Interviewer: The target is the bacterial HTH-type transcriptional regulator SinR: MVRKSSDSLRTVLAENIKTFRREKGFSQEELAERCGLHRTYIGSVERHERNVTLSTLEVLASTLGVTVPELLTERESPSNNEQMGKLE

The starting minibinder is: SEFSEEEIAKEAIEIGKVFLKQQKENKGKLSEEALKKAFLRYMELKLDQELSDEQKEYFLKIFDSL

Backbone model:
């Protein structure tokens, strides 16, 4: 039996980290540096390849100006769609 | 087998407290429903499996007691 929910959660986490990082204007290297993590670790998380610890989630959330629950909540905001080339 | 019920309950308590603290610090940005859903998703990540309805009820009972 395939465990689809853990892959789905990693996808949500990865997309949220990517989205919030870009909103702050951080490269993966800048985010890693601010979190005290290696850039390749950030890359792994954004590629859906790694679970993160609670302490790592707390640091990521703090650095990105969001909460841990927000990192784990699927974003359904239409702002991404509106920003992706519907205007100008 | 590898995960005792006591260890899992301690994890749920720990993460639940973090979630509630952050919700308060952000003046309830997420609905209570969304907060609970995120909590259950963390527990799915921790256990590396889908939660049964029984497990969801169990973890939400812990969360509600905090």
């Amino acid at each position: 039996m395939v465990r689809k929910s853990s892959d789905s959660l990693r996808t949500v986490l990865a997309e949220n980290i990517k989205t919030f990082r870009r909103e702050k204007g951080f490269s993966q290297e800048e985010l890693a540096e601010r979190c005290g993590l290696h850039r390749t670790y950030i890359g792994s998380v954004e590629r859906h390849e790694r679970n993160v610890t609670l302490s790592t989630l707390e640091v990521l959330a703090s650095t990105l100006g969001v909460t841990v629950p927000e990192l784990l909540t699927e974003r359904e905001s239409p702002s991404n769609n509106e920003q992706m080339g519907k205007l100008e | 087998s590898e995960f005792s019920e006591e260890e899992i309950a301690k994890e749920a308590i720990e993460i639940g407290k973090v979630f509630l603290k952050q919700q308060k610090e952000n003046k309830g940005k997420l609905s209570e429903e969304a907060l609970k859903k995120a909590f259950l998703r963390y527990m799915e990540l921790k256990l590396d499996q889908e939660l049964s309805d029984e497990q969801k009820e169990y973890f939400l009972k812990i969360f509600d007691s905090l």

Designer: All structures and binding outcomes here are computational predictions, not assay results.

Interviewer: Would the binder variant F19A+R41P+D48S be preferred over the start, our first template?

Designer: Binder F19 rests on target V68, P69 and L72, R41 on target L9, and D48 bonds to target R3 and R10. No, the template is predicted to bind far better. The variant has no reliable pose. Lost contacts and a helix-breaking proline could both contribute.

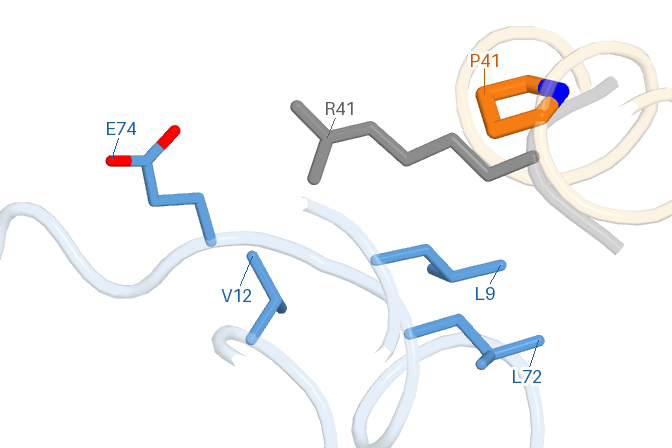
R41P overlaid on the template's pose, with the old side chain gray, the new orange, and target L9, V12, L72 and E74 blue. These views use one predicted model apiece and draw its polar contacts as dashes; the description keeps to bonds found in a majority of the models.

Interviewer: Up, down or flat: binding after V18L+Y42F?

Designer: Binder V18 touches target L54 and E58, and Y42 touches target L57 and L72. Flat, in the prediction, so the template stays. L18 adds target V68 and F42 adds target L54, but these conservative substitutions bring no evident net gain.

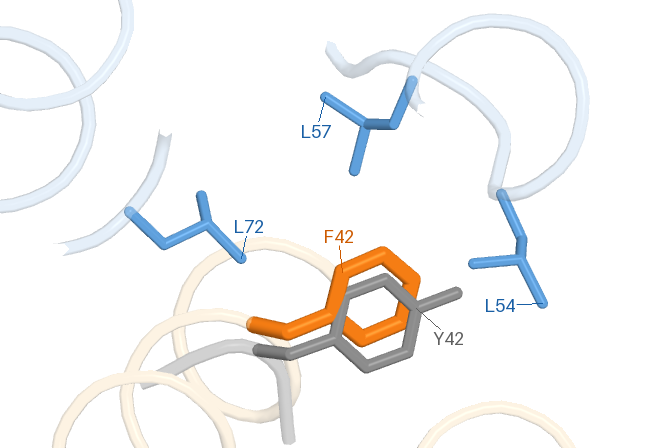
Y42F beside target L54, L57 and L72.

Interviewer: How would K24R+E50P change the interaction?

Designer: Binder K24 has no lasting contact, while loop residue E50 lies against target S5. Predicted binding hardly changes, and neither substitution is kept. R24 stays free and P50 still meets target S5, though binder V18 loses target L54 and binder Q22 loses target P69.

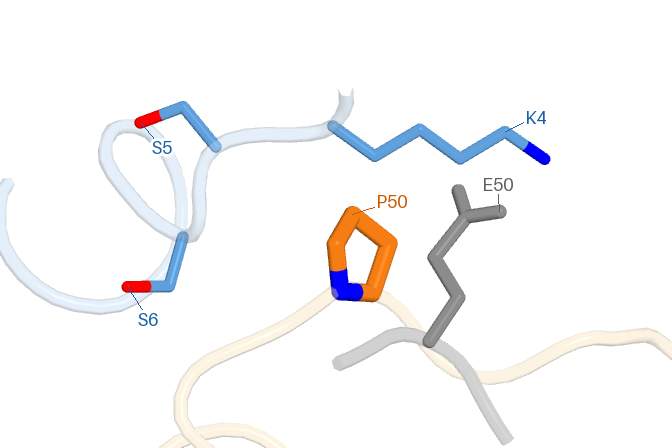
E50P beside target K4, S5 and S6.

Interviewer: If the binder carried L30G+E44W+D48L, would binding get stronger?

Designer: Binder L30 rests on target P69, E44 grazes target S5, and D48 forms a salt bridge with target R10. No, it is expected to weaken greatly, with no dependable pose. Glycine may loosen the loop, and leucine cannot replace the salt bridge, but their effects are inseparable here.

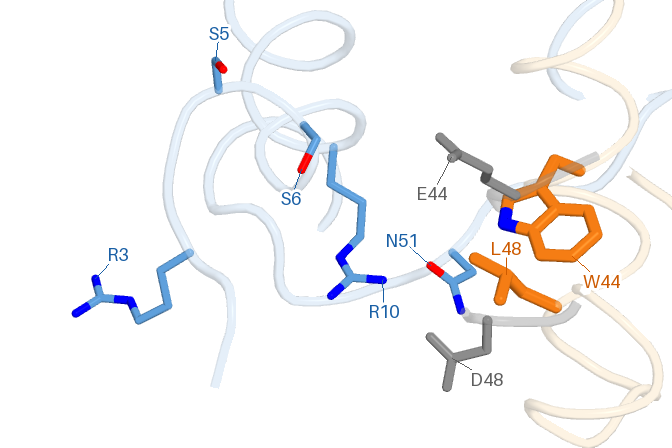
D48L and E44W near target R3, S5 and R10.

Interviewer: How does Q22F+L45R alter recognition?

Designer: Binder Q22 fits against target T67, V68 and P69, hydrogen-bonding to the V68 backbone. Binder L45 meets target L9, R10 and N51. Predicted recognition worsens sharply, leaving the pose uncertain. Phenylalanine cannot make that hydrogen bond, and arginine may be repelled by target R10.

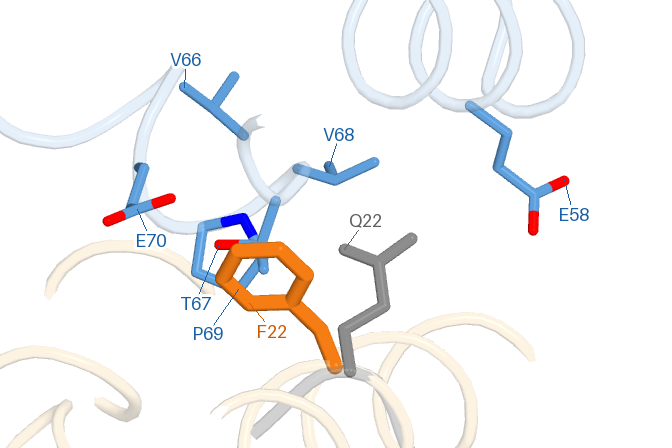
Q22F overlaid on the template's pose, near target T67, V68 and P69.

Interviewer: Would E44A+D48N be preferred over the template?

Designer: Binder E44, on helix 2, skims target S5, while loop residue D48 has a backbone hydrogen bond to target R3 and the bridge to target R10. Yes, it is predicted to bind far better and becomes the template. A44 only brushes target L9, and N48 target L9 and R10. These light contacts don't explain the gain.

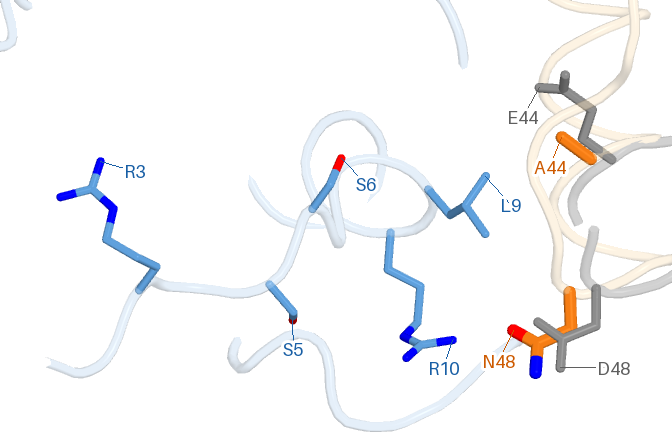
D48N and E44A near target R3, S5, L9 and R10.

Interviewer: Up, down or flat after R41A+L45F?

Designer: Binder R41 now lies on target V12 and L72, bonding to the latter's backbone, and L45 meets target L9 and R10. Far down, by prediction. A41 reaches only target L9, while F45 adds target N51. Losing arginine's reach and hydrogen bond may matter, as may the ring's bulk.

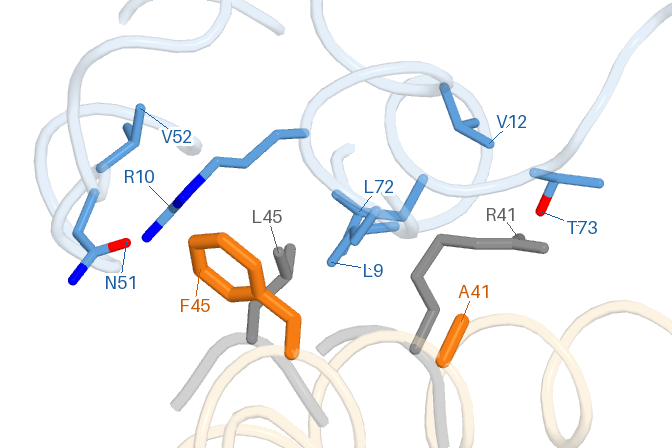
L45F and R41A near target L9, R10, V12 and L72.

Interviewer: How would I15D+L45W change the interaction?

Designer: Binder I15, on helix 1, covers target L54, and L45 sits against target L9 and R10. The modelled interaction weakens greatly, and no clear pose emerges. A charge against leucine is probably costly, and tryptophan may be too large.

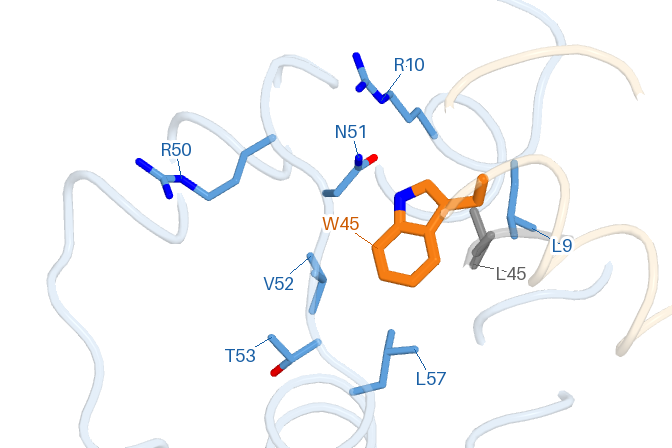
L45W near target L9, R10 and N51.

Interviewer: With L30Q+Y42R+Q49V, would binding get stronger?

Designer: Binder L30 contacts target P69, E70 and T73, Y42 covers target L57 and L72, and Q49 grazes target L9. No, predicted binding is much weaker. The binder sits differently, and none of the new residues holds a contact. Polar replacements at 30 and 42 probably suit this largely nonpolar surface poorly.

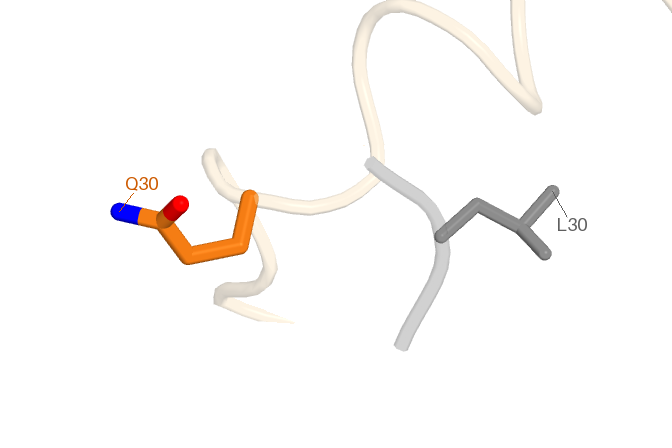
L30Q with the old binder overlaid on the new pose, and no target residue close enough to draw.

Interviewer: How does L30Y+Y42H+E50Q alter recognition?

Designer: Binder L30 and Y42 hold those same contacts, and E50 skims target S8 and L9. Computed recognition is far worse, without a trustworthy pose. Histidine may cover the target's leucines less well, and tyrosine may fit the loop site poorly.

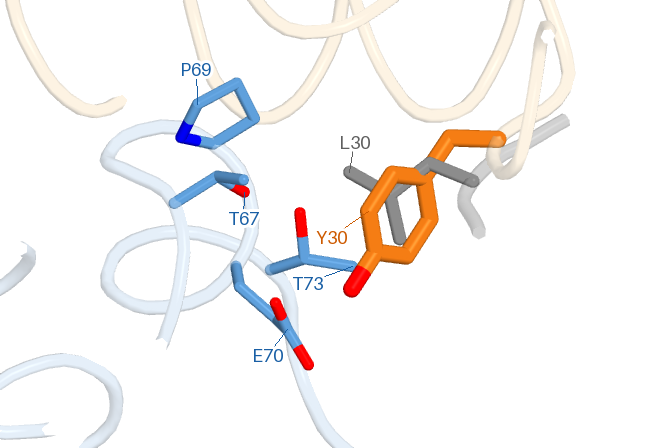
L30Y near target P69, E70 and T73.

Interviewer: Would V18D+F19Q+R41Q be preferred?

Designer: Binder V18 brushes target L54 and E58, F19 covers target V68, P69 and L72, and R41 holds target V12 and L72. No, the predictions strongly favor the template, and the variant's placement is unresolved. Aspartate may repel target E58, while glutamine at 19 gives up a broad nonpolar face.

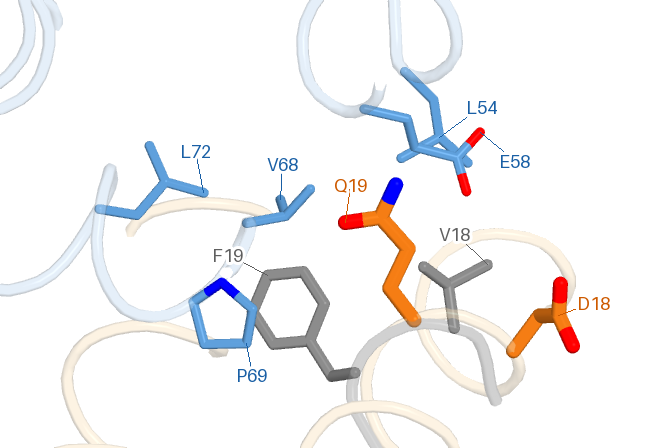
F19Q and V18D overlaid on the template's pose, near target L54, E58, V68, P69 and L72.

Interviewer: Up, down or flat after Q22E+N48I?

Designer: Binder Q22 meets target T67 and V68 with its hydrogen bond, and N48 grazes target L9 and R10. Predicted binding goes far down. E22 keeps the bond and lies against target T67 and P69, I48 merely brushes target N51, and binder R41 gains target L9. Burying a charge at 22 or losing polarity at 48 could be responsible.

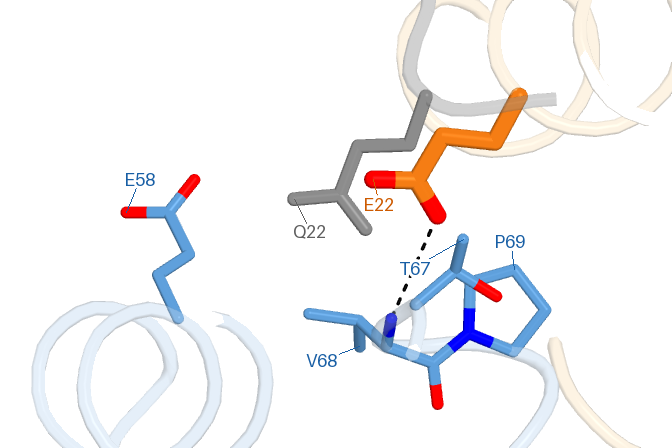
Q22E near target E58, T67, V68 and P69.

Interviewer: How would V18L+K29R+L45I change the interaction?

Designer: Binder V18 lightly touches target L54 and E58, K29 grazes target E70, and L45 meets target L9 and R10. It is predicted to strengthen it, giving a new template. L18 settles on target L54, E58 and V68, R29 forms a salt bridge with target E70, and I45 keeps target L9. The bridge and fuller packing may help, though V18L brings no gain when paired with Y42F.

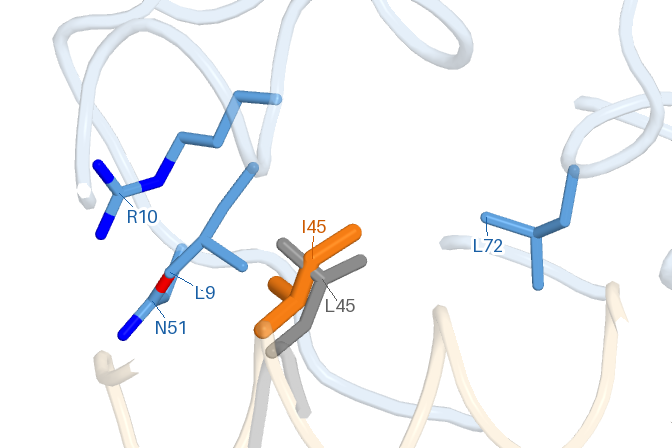
L45I near target L9, R10, N51 and L72.

Interviewer: If the binder carried E6K+K27G+S65A, would binding get stronger?

Designer: None of these binder residues has a lasting target contact. No, computed binding stays about the same, and the template stands. The replacements also stay clear of the target, which probably explains it, although binder E14 loses contact with target L54.

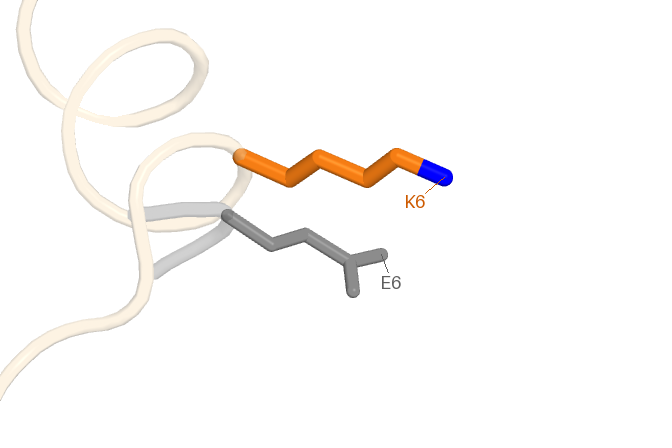
E6K, with no target residue close enough to draw.

Interviewer: How does L18H+Y42M+N48W alter recognition?

Designer: Binder L18 contacts target L54, E58 and V68, Y42 covers target L57 and L72, and N48 now hydrogen-bonds to target R10. Predicted recognition falls steeply, with no settled pose. Polarity at 18, a missing ring at 42 and bulk at 48 are all plausible causes.

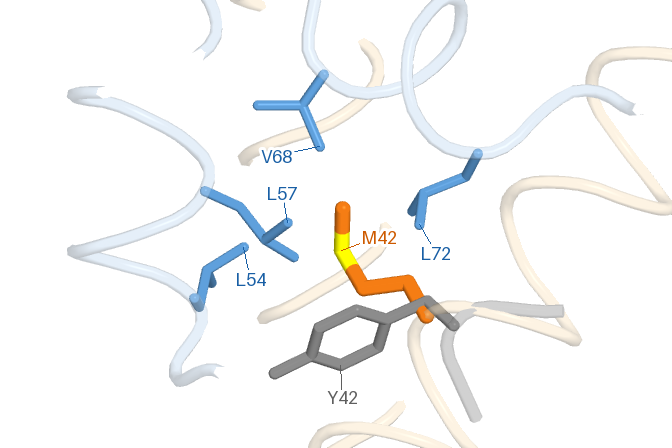
Y42M near target L54, L57, V68 and L72.

Interviewer: Would F19Y+A38T be preferred over the template?

Designer: Binder F19 and A38 converge from separate helices on target P69 and L72, with F19 also on target V68. No, the template is expected to bind far better, and the variant lacks a convincing pose. Each substitution adds bulk and a hydroxyl, suggesting a snug nonpolar site that rejects at least one.

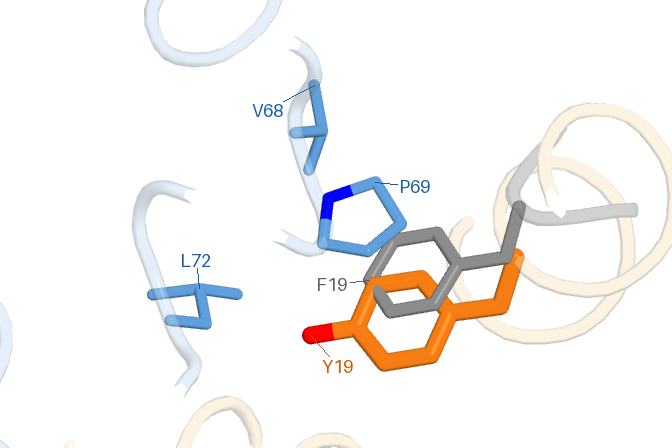
F19Y beside target V68, P69 and L72.

Interviewer: Up, down or flat after I15R+L30A?

Designer: Binder I15 rests on target L54, and L30 on target P69, E70 and T73. Sharply down in the prediction, with the pose in doubt. Arginine brings charge to a nonpolar contact, and alanine is probably too short to replace leucine.

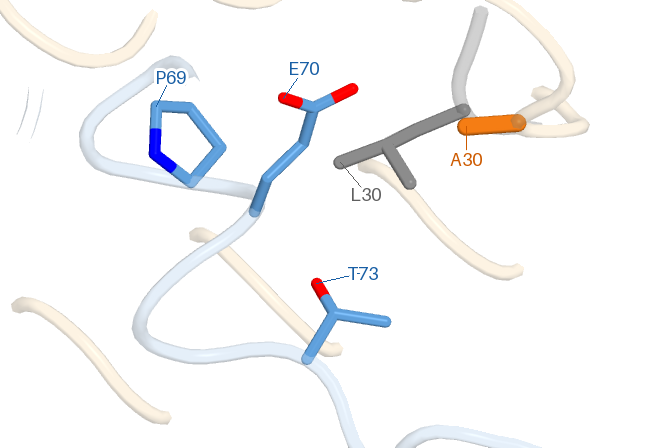
L30A overlaid on the template's pose, near target P69, E70 and T73.

Interviewer: How would E14I+Q23N+N26A change the interaction?

Designer: On binder helix 1, E14 touches target L54, Q23 has no lasting contact, and N26 meets target T67. The modelled interaction strengthens, and this becomes the template. I14 and N23 hold no contact, and A26 only grazes target T67. Binder L18 also loses target E58, and binder Q22 target P69, so the contacts leave the gain unexplained.

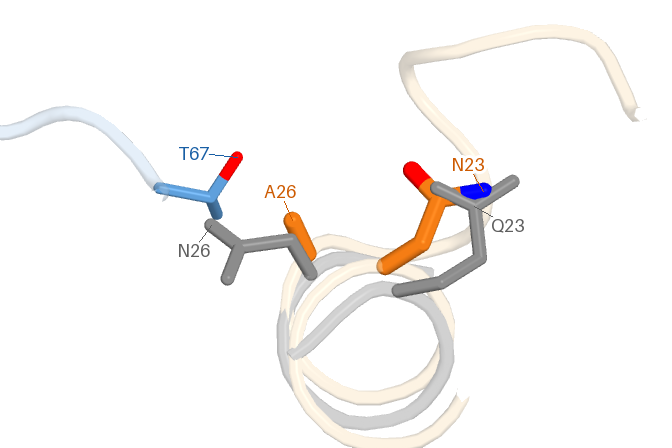
N26A and Q23N with target T67.

Interviewer: With Y42L+A44W+E50A, would binding get stronger?

Designer: Binder Y42 covers target L57 and L72, A44 grazes target L9, and E50 skims target S5, S8 and L9. No, it is predicted to weaken. L42 keeps both leucines, W44 lies on target S6, L9 and R10, and A50 is free. Binder L18 regains target E58, but binder I45 loses target L9. Tryptophan may displace I45, or leucine may fill less space than the ring.

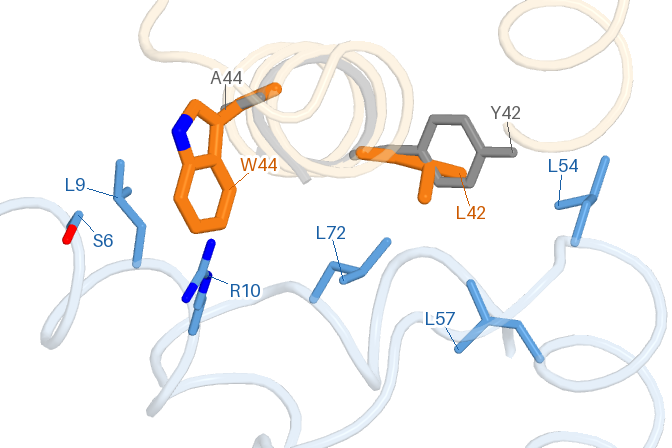
Y42L and A44W near target S6, L9, R10, L57 and L72.

Interviewer: Which design is best overall?

Designer: The one carrying E14I+V18L+Q23N+N26A+K29R+E44A+L45I+D48N, which has a confidently modelled interface and is predicted to bind far better than the start: SEFSEEEIAKEAIIIGKLFLKQNKEAKGRLSEEALKKAFLRYMAIKLNQELSDEQKEYFLKIFDSL

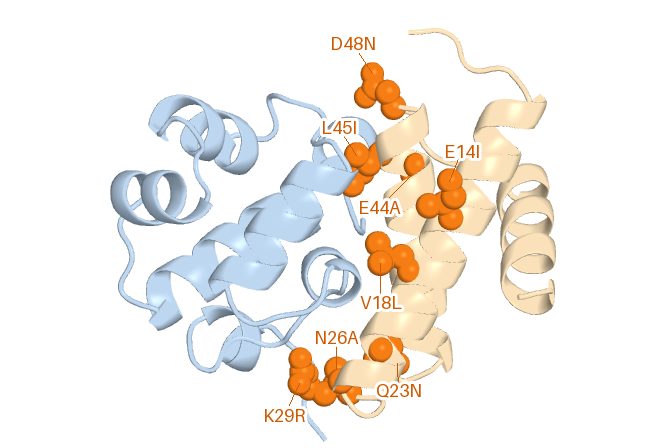
The final complex, target pale blue and binder pale orange, with side chains that differ from the start as orange spheres.

Interviewer: What does this target want from a binder?

Designer: The predictions favor close nonpolar packing: binder I15 and L18 on target L54, F19, L30, L35 and A38 around target P69, an aromatic residue at 42 on target L57 and L72, and a medium aliphatic residue at 45 on target L9.

Around that core, they favor hydrogen bonds from binder Q22 and R41 to the backbones of target V68 and L72, binder R29 paired with target E70, and a neutral N48 by target R10, alongside a small residue at binder 44.

Since the substitutions come in groups, each position's role is an inference. Still, the predictions argue against charged or polar replacements in the core, shortening binder L30 or R41, proline in helix 2, and large rings at binder 44, 45 or 48.